# Side-chain swaps in a minibinder against an ABC system middle component

The binder covered a surface formed by the target's largely hydrophobic N-terminal helix, the loop that follows it, and neighbouring helices bearing aromatic and charged side chains. The target was the middle component of a three-component ABC system from Yersiniaceae, or possibly one domain of it.

Target sequence: MSSIIVNLATLHYSPIILQSVMSSFYHKIEPQKNNILLSYLVIPLFSNSKTFSFFKNAKRSTNTGKLTSTLITFSNKKENIIGLSERIFEFKELTNSCIQILIDSKAIVINENMSIELSNTEATLNTLDEKKIKSISNMAEILTEFDISSTFRILGINKL

The starting design was an 87-residue minibinder with three helices.

Starting sequence: SAEEAAAQAAVRRLQRFASYRLFHPGRPPRPEDYADPEDYLEDVLEYDREFLLGGDDDEPVDEADREEIMEALRIARRFALKELRAQ

Backbone model:
Amino acid sequence: MSSIIVNLATLHYSPIILQSVMSSFYHKIEPQKNNILLSYLVIPLFSNSKTFSFFKNAKRSTNTGKLTSTLITFSNKKENIIGLSERIFEFKELTNSCIQILIDSKAIVINENMSIELSNTEATLNTLDEKKIKSISNMAEILTEFDISSTFRILGINKL
Amino acid sequence: SAEEAAAQAAVRRLQRFASYRLFHPGRPPRPEDYADPEDYLEDVLEYDREFLLGGDDDEPVDEADREEIMEALRIARRFALKELRAQ
């Protein structure tokens, strides 16, 4: 297959903005055993305009500041769940590439218990606009509402 | 050839635009799903057009960039089709 066709077929495989998305996600959550598994949800959810809109428009209580848009409210909307497992599979290689680049640049560290920690929190802040950062903050809060296994179960995901 | 060089330059321009596109439209075409490589190419180009030019207020594309992307896609398509038909 010619190099032109190969290059056209791989245009979408460009992790620059997605690296920023991934590192911004981990900036917003605490290290937790196996939280590397959440990496495989980030790109499918953030790069899909419908699920992105859910996190962008997430509602908060004016009294407490806590999200009233929850993982359960997300999963109850069939449009958010349909095709999610397939997108996780399709983005798996790209997610792995983003994680590897962040490790190589020392932006993140994978701990012994398979938790991800930021090593350098300032590397990512200048590539995403404020609306995207807010949306990622909401996603991080929603995806860590429950433990990891419960989160995947609620989302209907059987394997990675 | 001059046509190949123009196609390579067009692809480099597309790669620059692609680096910062967030939204990914649907499932990308896979070559093993196609009997005819021209059908594969046309679906790849449609996916790329949606990826580079699709989106909403969260990923706007100004008119000048849109024109540059459309021209680069045209140049790359022309050369890619020429290569497939020469096989």

All structures were computed rather than measured, as was every verdict on whether a swap strengthened binding, weakened it or left it unchanged. Each mutant was compared with the parent, the best design up to that point. Residues belong to the binder unless identified as the target's.

## 1. F23I

F23, in the loop after helix 1, lay against target S47, N48, S49 and F52. Its replacement by isoleucine was predicted to be deleterious, and the starting design remained the parent. I23 reached only target S47 and S49, which suggested that a shorter, branched side chain could not span the patch as the ring had.

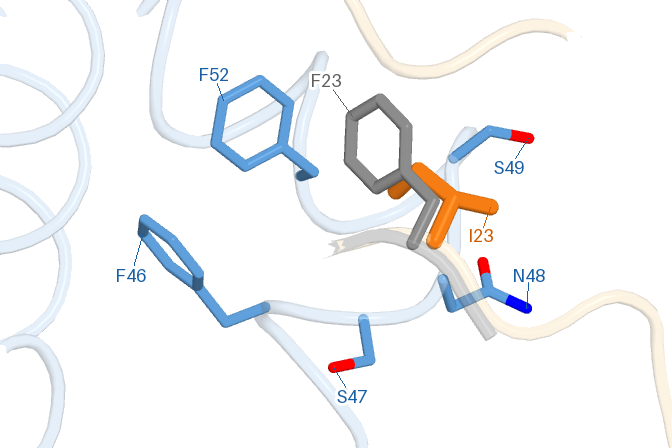
F23I beside target F46, S47, N48, S49 and F52, with the old side chain in gray, the new one in orange and target residues in blue. The close-ups each come from a single predicted structure, whose polar contacts are dashed; the description keeps to bonds found in a majority of the models.

## 2. A18V+D58N

A18 in helix 1 touched target L11. The loop residue D58 rested on target F52, formed a salt bridge with target K56 and made a backbone hydrogen bond to target K132. The pair was predicted to be strongly deleterious. V18 still met target L11, but N58 made no lasting contact, and S19 lost its backbone hydrogen bond with target I17. Either the missing charge or crowding by valine could have been responsible.

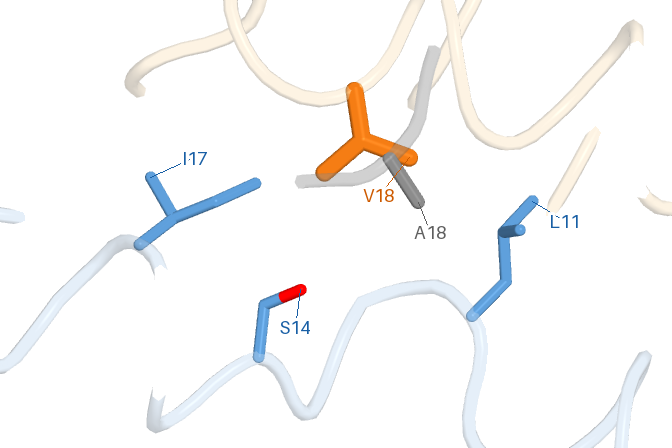
A18V with target L11, S14 and I17.

## 3. Q8F

Q8 in helix 1 packed against target I4. Phenylalanine here was predicted to be strongly deleterious. The ring kept that contact, but farther along the helix S19 lost its bond with target I17 and Y20 left target I16. The added bulk may have shifted how the helix sat.

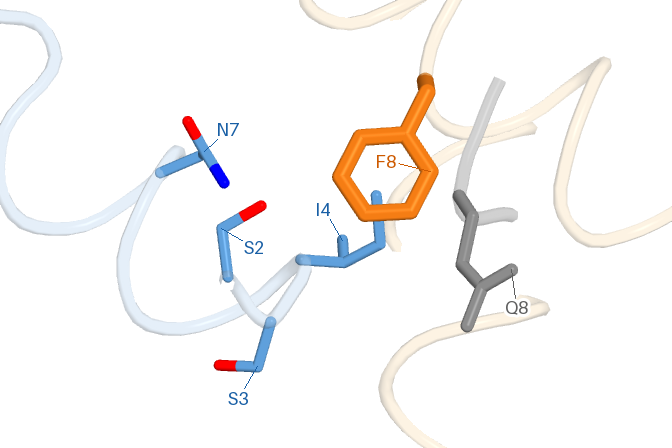
Q8F near target S2, S3, I4 and N7.

## 4. Q15R+L84V

Q15 in helix 1 leaned on target L11, and L84 in helix 3 on target I5. Together the swaps were predicted to be beneficial, and this mutant became the parent. R15 retained target L11 and added a hydrogen bond to the backbone of target N7, while V84 only grazed target I5. Elsewhere, Q8 bonded to target N7, and Y40 and L41 settled on target I5. Arginine plausibly suited the site by combining a long aliphatic stem with a hydrogen-bonding tip, although neither swap was tested alone.

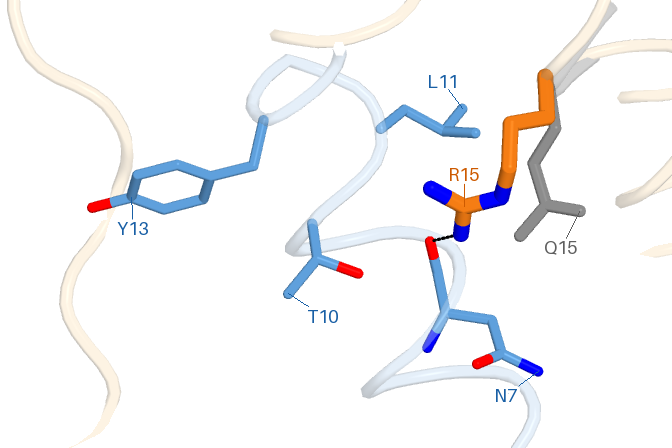
Q15R with target N7, T10, L11 and Y13.

## 5. Y40F+F51M

In helix 2, Y40 contacted target I5 and F51 contacted target H12. The prediction for this mutant was strongly deleterious. Both positions kept their partners, with F40 adding target A9 and M51 adding target L11, yet the backbone bond between S19 and target I17 disappeared. The extra packing may have come at the expense of helix 1, though the swap responsible was unclear.

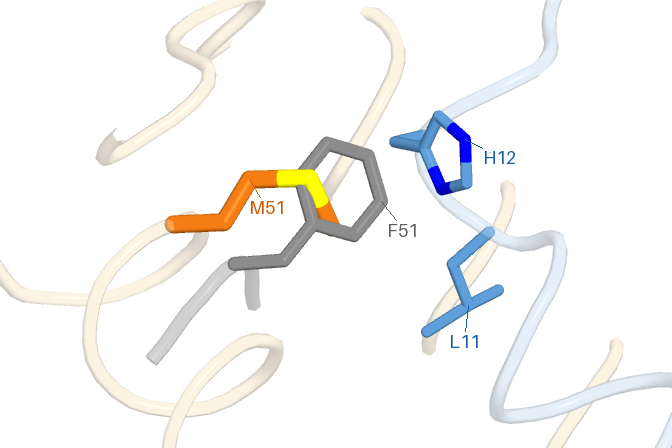
F51M beside target L11 and H12.

## 6. H24P+V44L

The loop residue H24 packed against target H12 and F91, bonded to the backbone of target H12, and paired its own backbone with that of target S47. V44 in helix 2 covered target L8 and A9. Swapping both was predicted to be strongly deleterious. L44 kept the same partners, whereas P24 retained only its packing on target H12. Proline has neither an amide hydrogen nor a polar side chain, which probably explained the lost bonds, but leucine may also have contributed to the outcome.

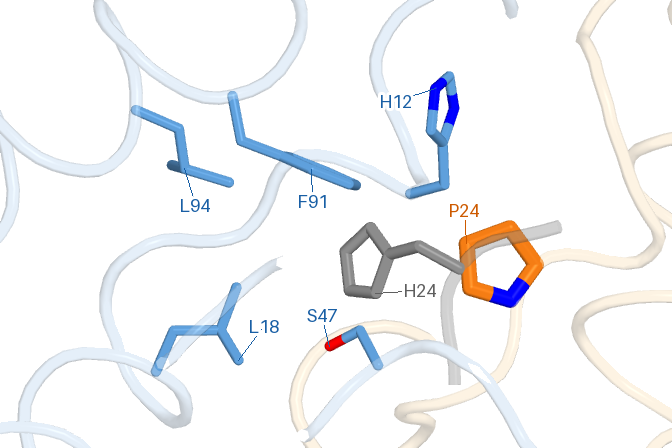
H24P among target H12, L18, S47, F91 and L94.

## 7. P28F+V44I

P28, in the loop after helix 1, touched target H12, and V44 touched target L8 and A9. This combination was predicted to be strongly deleterious. The new residues kept those partners, so their own contacts did not explain the result. Y40 and L41 both left target I5, hinting at a displaced helix 2.

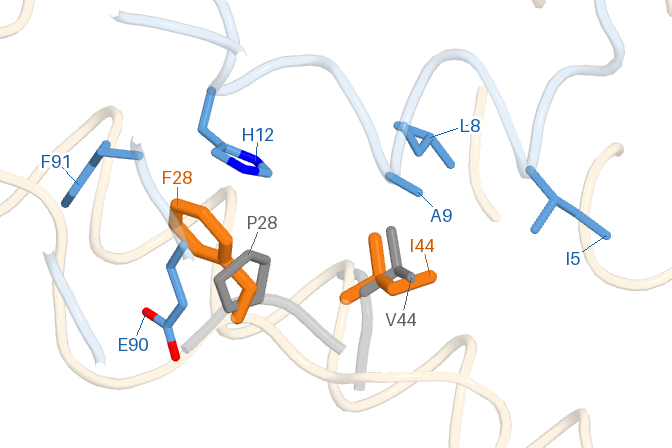
P28F+V44I with target I5, L8, A9, H12, E90 and F91.

## 8. A76G

A76 in helix 3 rested its methyl group on target L8. Removing that group was predicted to be strongly deleterious. G76 merely brushed target I4 and L8, and no contacts were lost elsewhere. Glycine probably left a packing gap and may also have destabilized the helix.

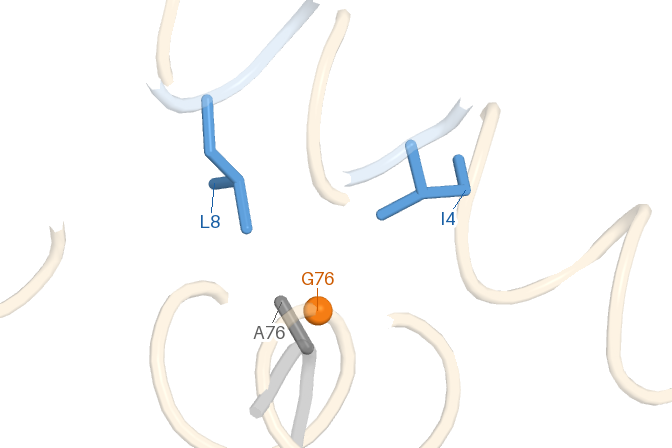
A76G beside target I4 and L8.

## 9. A7Q+R15A

In helix 1, A7 touched target I4, while R15 lay along target L11 and bonded to the backbone of target N7. A strongly deleterious effect was predicted. Q7 still met target I4, but A15 lost the bond and scarcely reached target L11, and Q8 no longer bonded to target N7. This was consistent with a need for a long, polar side chain at position 15, although A7Q could have shared the blame.

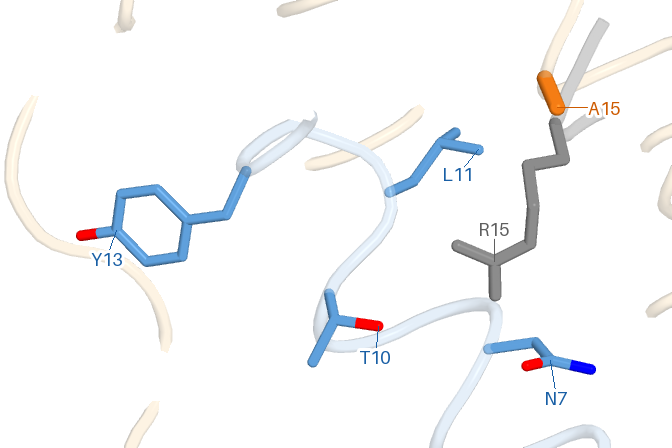
R15A with target N7, T10, L11 and Y13.

## 10. F23R+D48F

F23 spanned target S47, N48, S49 and F52, and D48 in helix 2 touched target L11. The mutant was predicted to be strongly deleterious. R23 held only target S49. F48 spread over target L8, A9, L11 and H12, but target H12 lost its bond from H24 and its contact with Y47. Removing one ring and wedging in another could each have been costly.

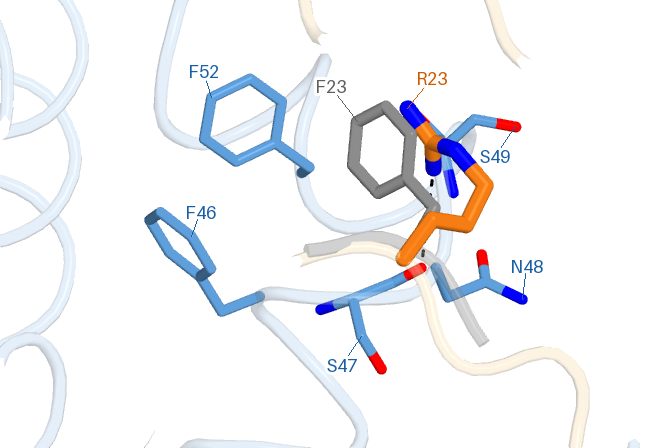
F23R near target F46, S47, N48, S49 and F52.

## 11. F23S+D58N

Both F23 and D58 lay against target F52, with F23 also covering target S47 to S49 and D58 engaging target K56 and K132. These swaps were predicted to be strongly deleterious. S23 only skimmed target S47, N58 again disengaged, and R27 lost its salt bridge with target E90. Although the effects could not be separated, every replacement of F23 had lost target F52, suggesting that the aromatic ring mattered.

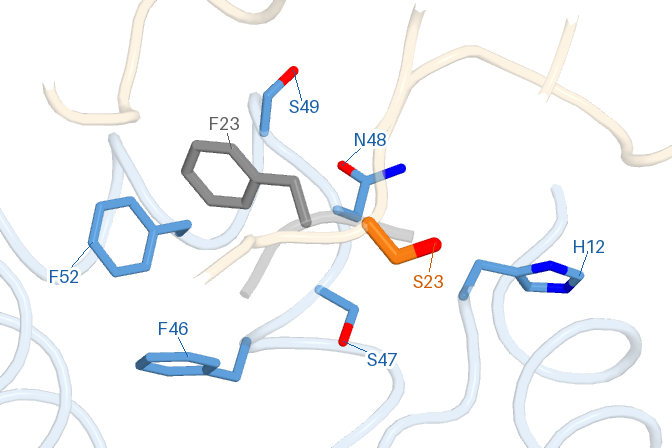
F23S with target H12, F46, S47, N48, S49 and F52.

## 12. D56Y+V84W

The loop residue D56 had no stable target partner, and V84 was only marginally in contact with target I5. Aromatic residues at both sites were predicted to be strongly deleterious. Y56 bonded to the backbone of target F46 and packed against target S49 and F52, while W84 found no lasting contact. Meanwhile L22 lost target F52 and F23 lost target S47, so tyrosine may have competed for an occupied patch. A cost from tryptophan could not be excluded.

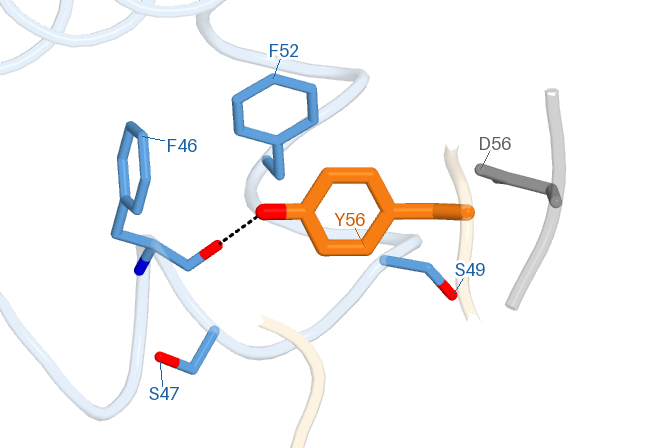
D56Y beside target F46, S47, S49 and F52.

## 13. A18M

A18 sat against target L11. Methionine in its place was predicted to be strongly deleterious. M18 reached target L11, H12, S14 and I17, but R15 and S19 lost their bonds to the backbones of target N7 and I17, respectively. The S19 bond had also vanished in the mutant carrying A18V, suggesting that larger residues here held helix 1 away from the target.

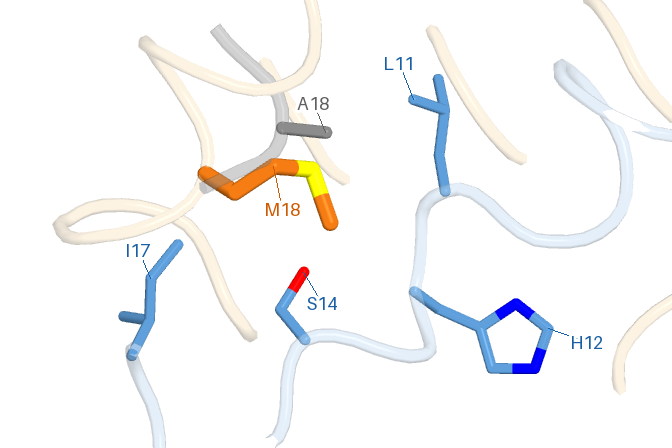
A18M among target L11, H12, S14 and I17.

## 14. E83M

In the parent, E83 in helix 3 touched target S3 and I4 and bonded to the backbone of target I4 and I5. The swap was predicted to be neutral and was not carried forward. M83 gave up these contacts and packed against target S2. New interactions, including a bond from Q8 to target S3 and packing of Y40 on target M1, may have compensated.

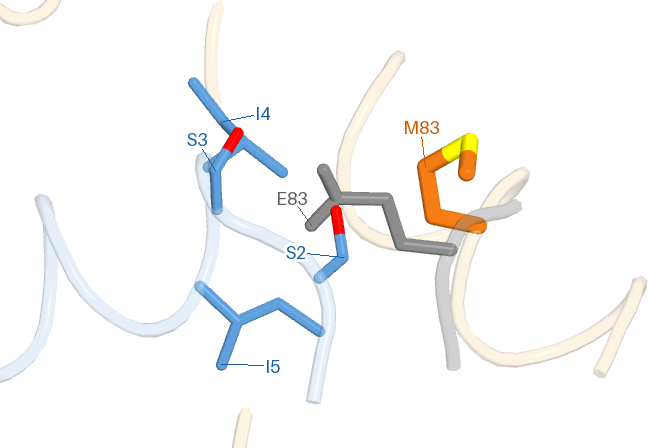
E83M near target S2, S3, I4 and I5.

## 15. H24R

H24 lay against target H12 and F91 and bonded to the backbones of target H12 and S47. Arginine was predicted to be beneficial, and the swap was kept. R24 preserved these interactions and added a hydrogen bond to the backbone of target S14, while nearby L22 gained target I17 and L128 but lost target F52. Unlike proline, arginine retained the backbone amide hydrogen, and its longer reach probably allowed the additional bond.

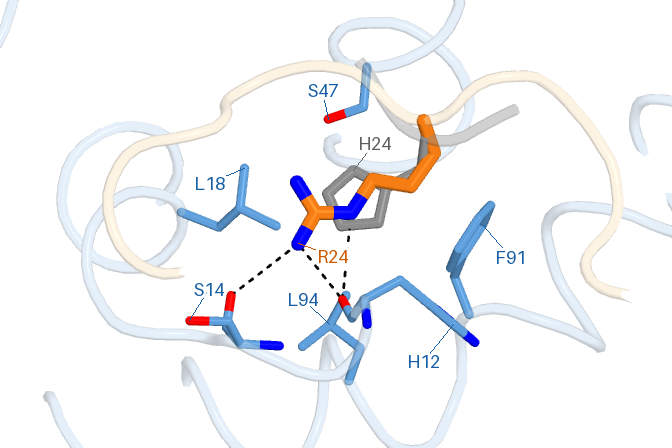
H24R among target H12, S14, L18, S47, F91 and L94.

## The resulting design and the target's preferences

The best design was Q15R+H24R+L84V, a combination predicted to be strongly beneficial relative to the start, with a confidently modelled interface.

Final sequence: SAEEAAAQAAVRRLRRFASYRLFRPGRPPRPEDYADPEDYLEDVLEYDREFLLGGDDDEPVDEADREEIMEALRIARRFALKEVRAQ

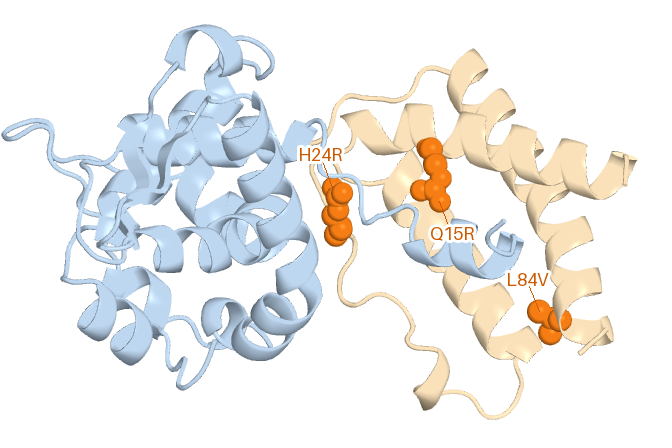
The final complex, with the target in pale blue, the binder in pale orange and side chains that differ from the start as orange spheres.

The predictions favored close, mostly nonpolar packing on target I4, I5, L8 and L11, supplied by binder residues including V11, L14, Y40, L41, V44, A76 and F79. Alanine was preferred to larger residues at position 18 and to glycine at 76, and glutamine to phenylalanine at 8. Position 83 tolerated methionine as well as glutamate.

Around this core, the predictions favored long hydrogen-bond donors: arginine at 24 for the backbone of target H12 and S14 and, on evidence from paired swaps, arginine at 15 for target N7. They also favored an aromatic ring at 23 against target F52 and, less certainly, an acidic loop residue near target K56, a role held by D58 at first and D57 in the final model. The changes to avoid were those that removed these features or disturbed the backbone bonds from S19 to target I17 and from position 24 to target S47, even when a bulkier side chain touched more of the target.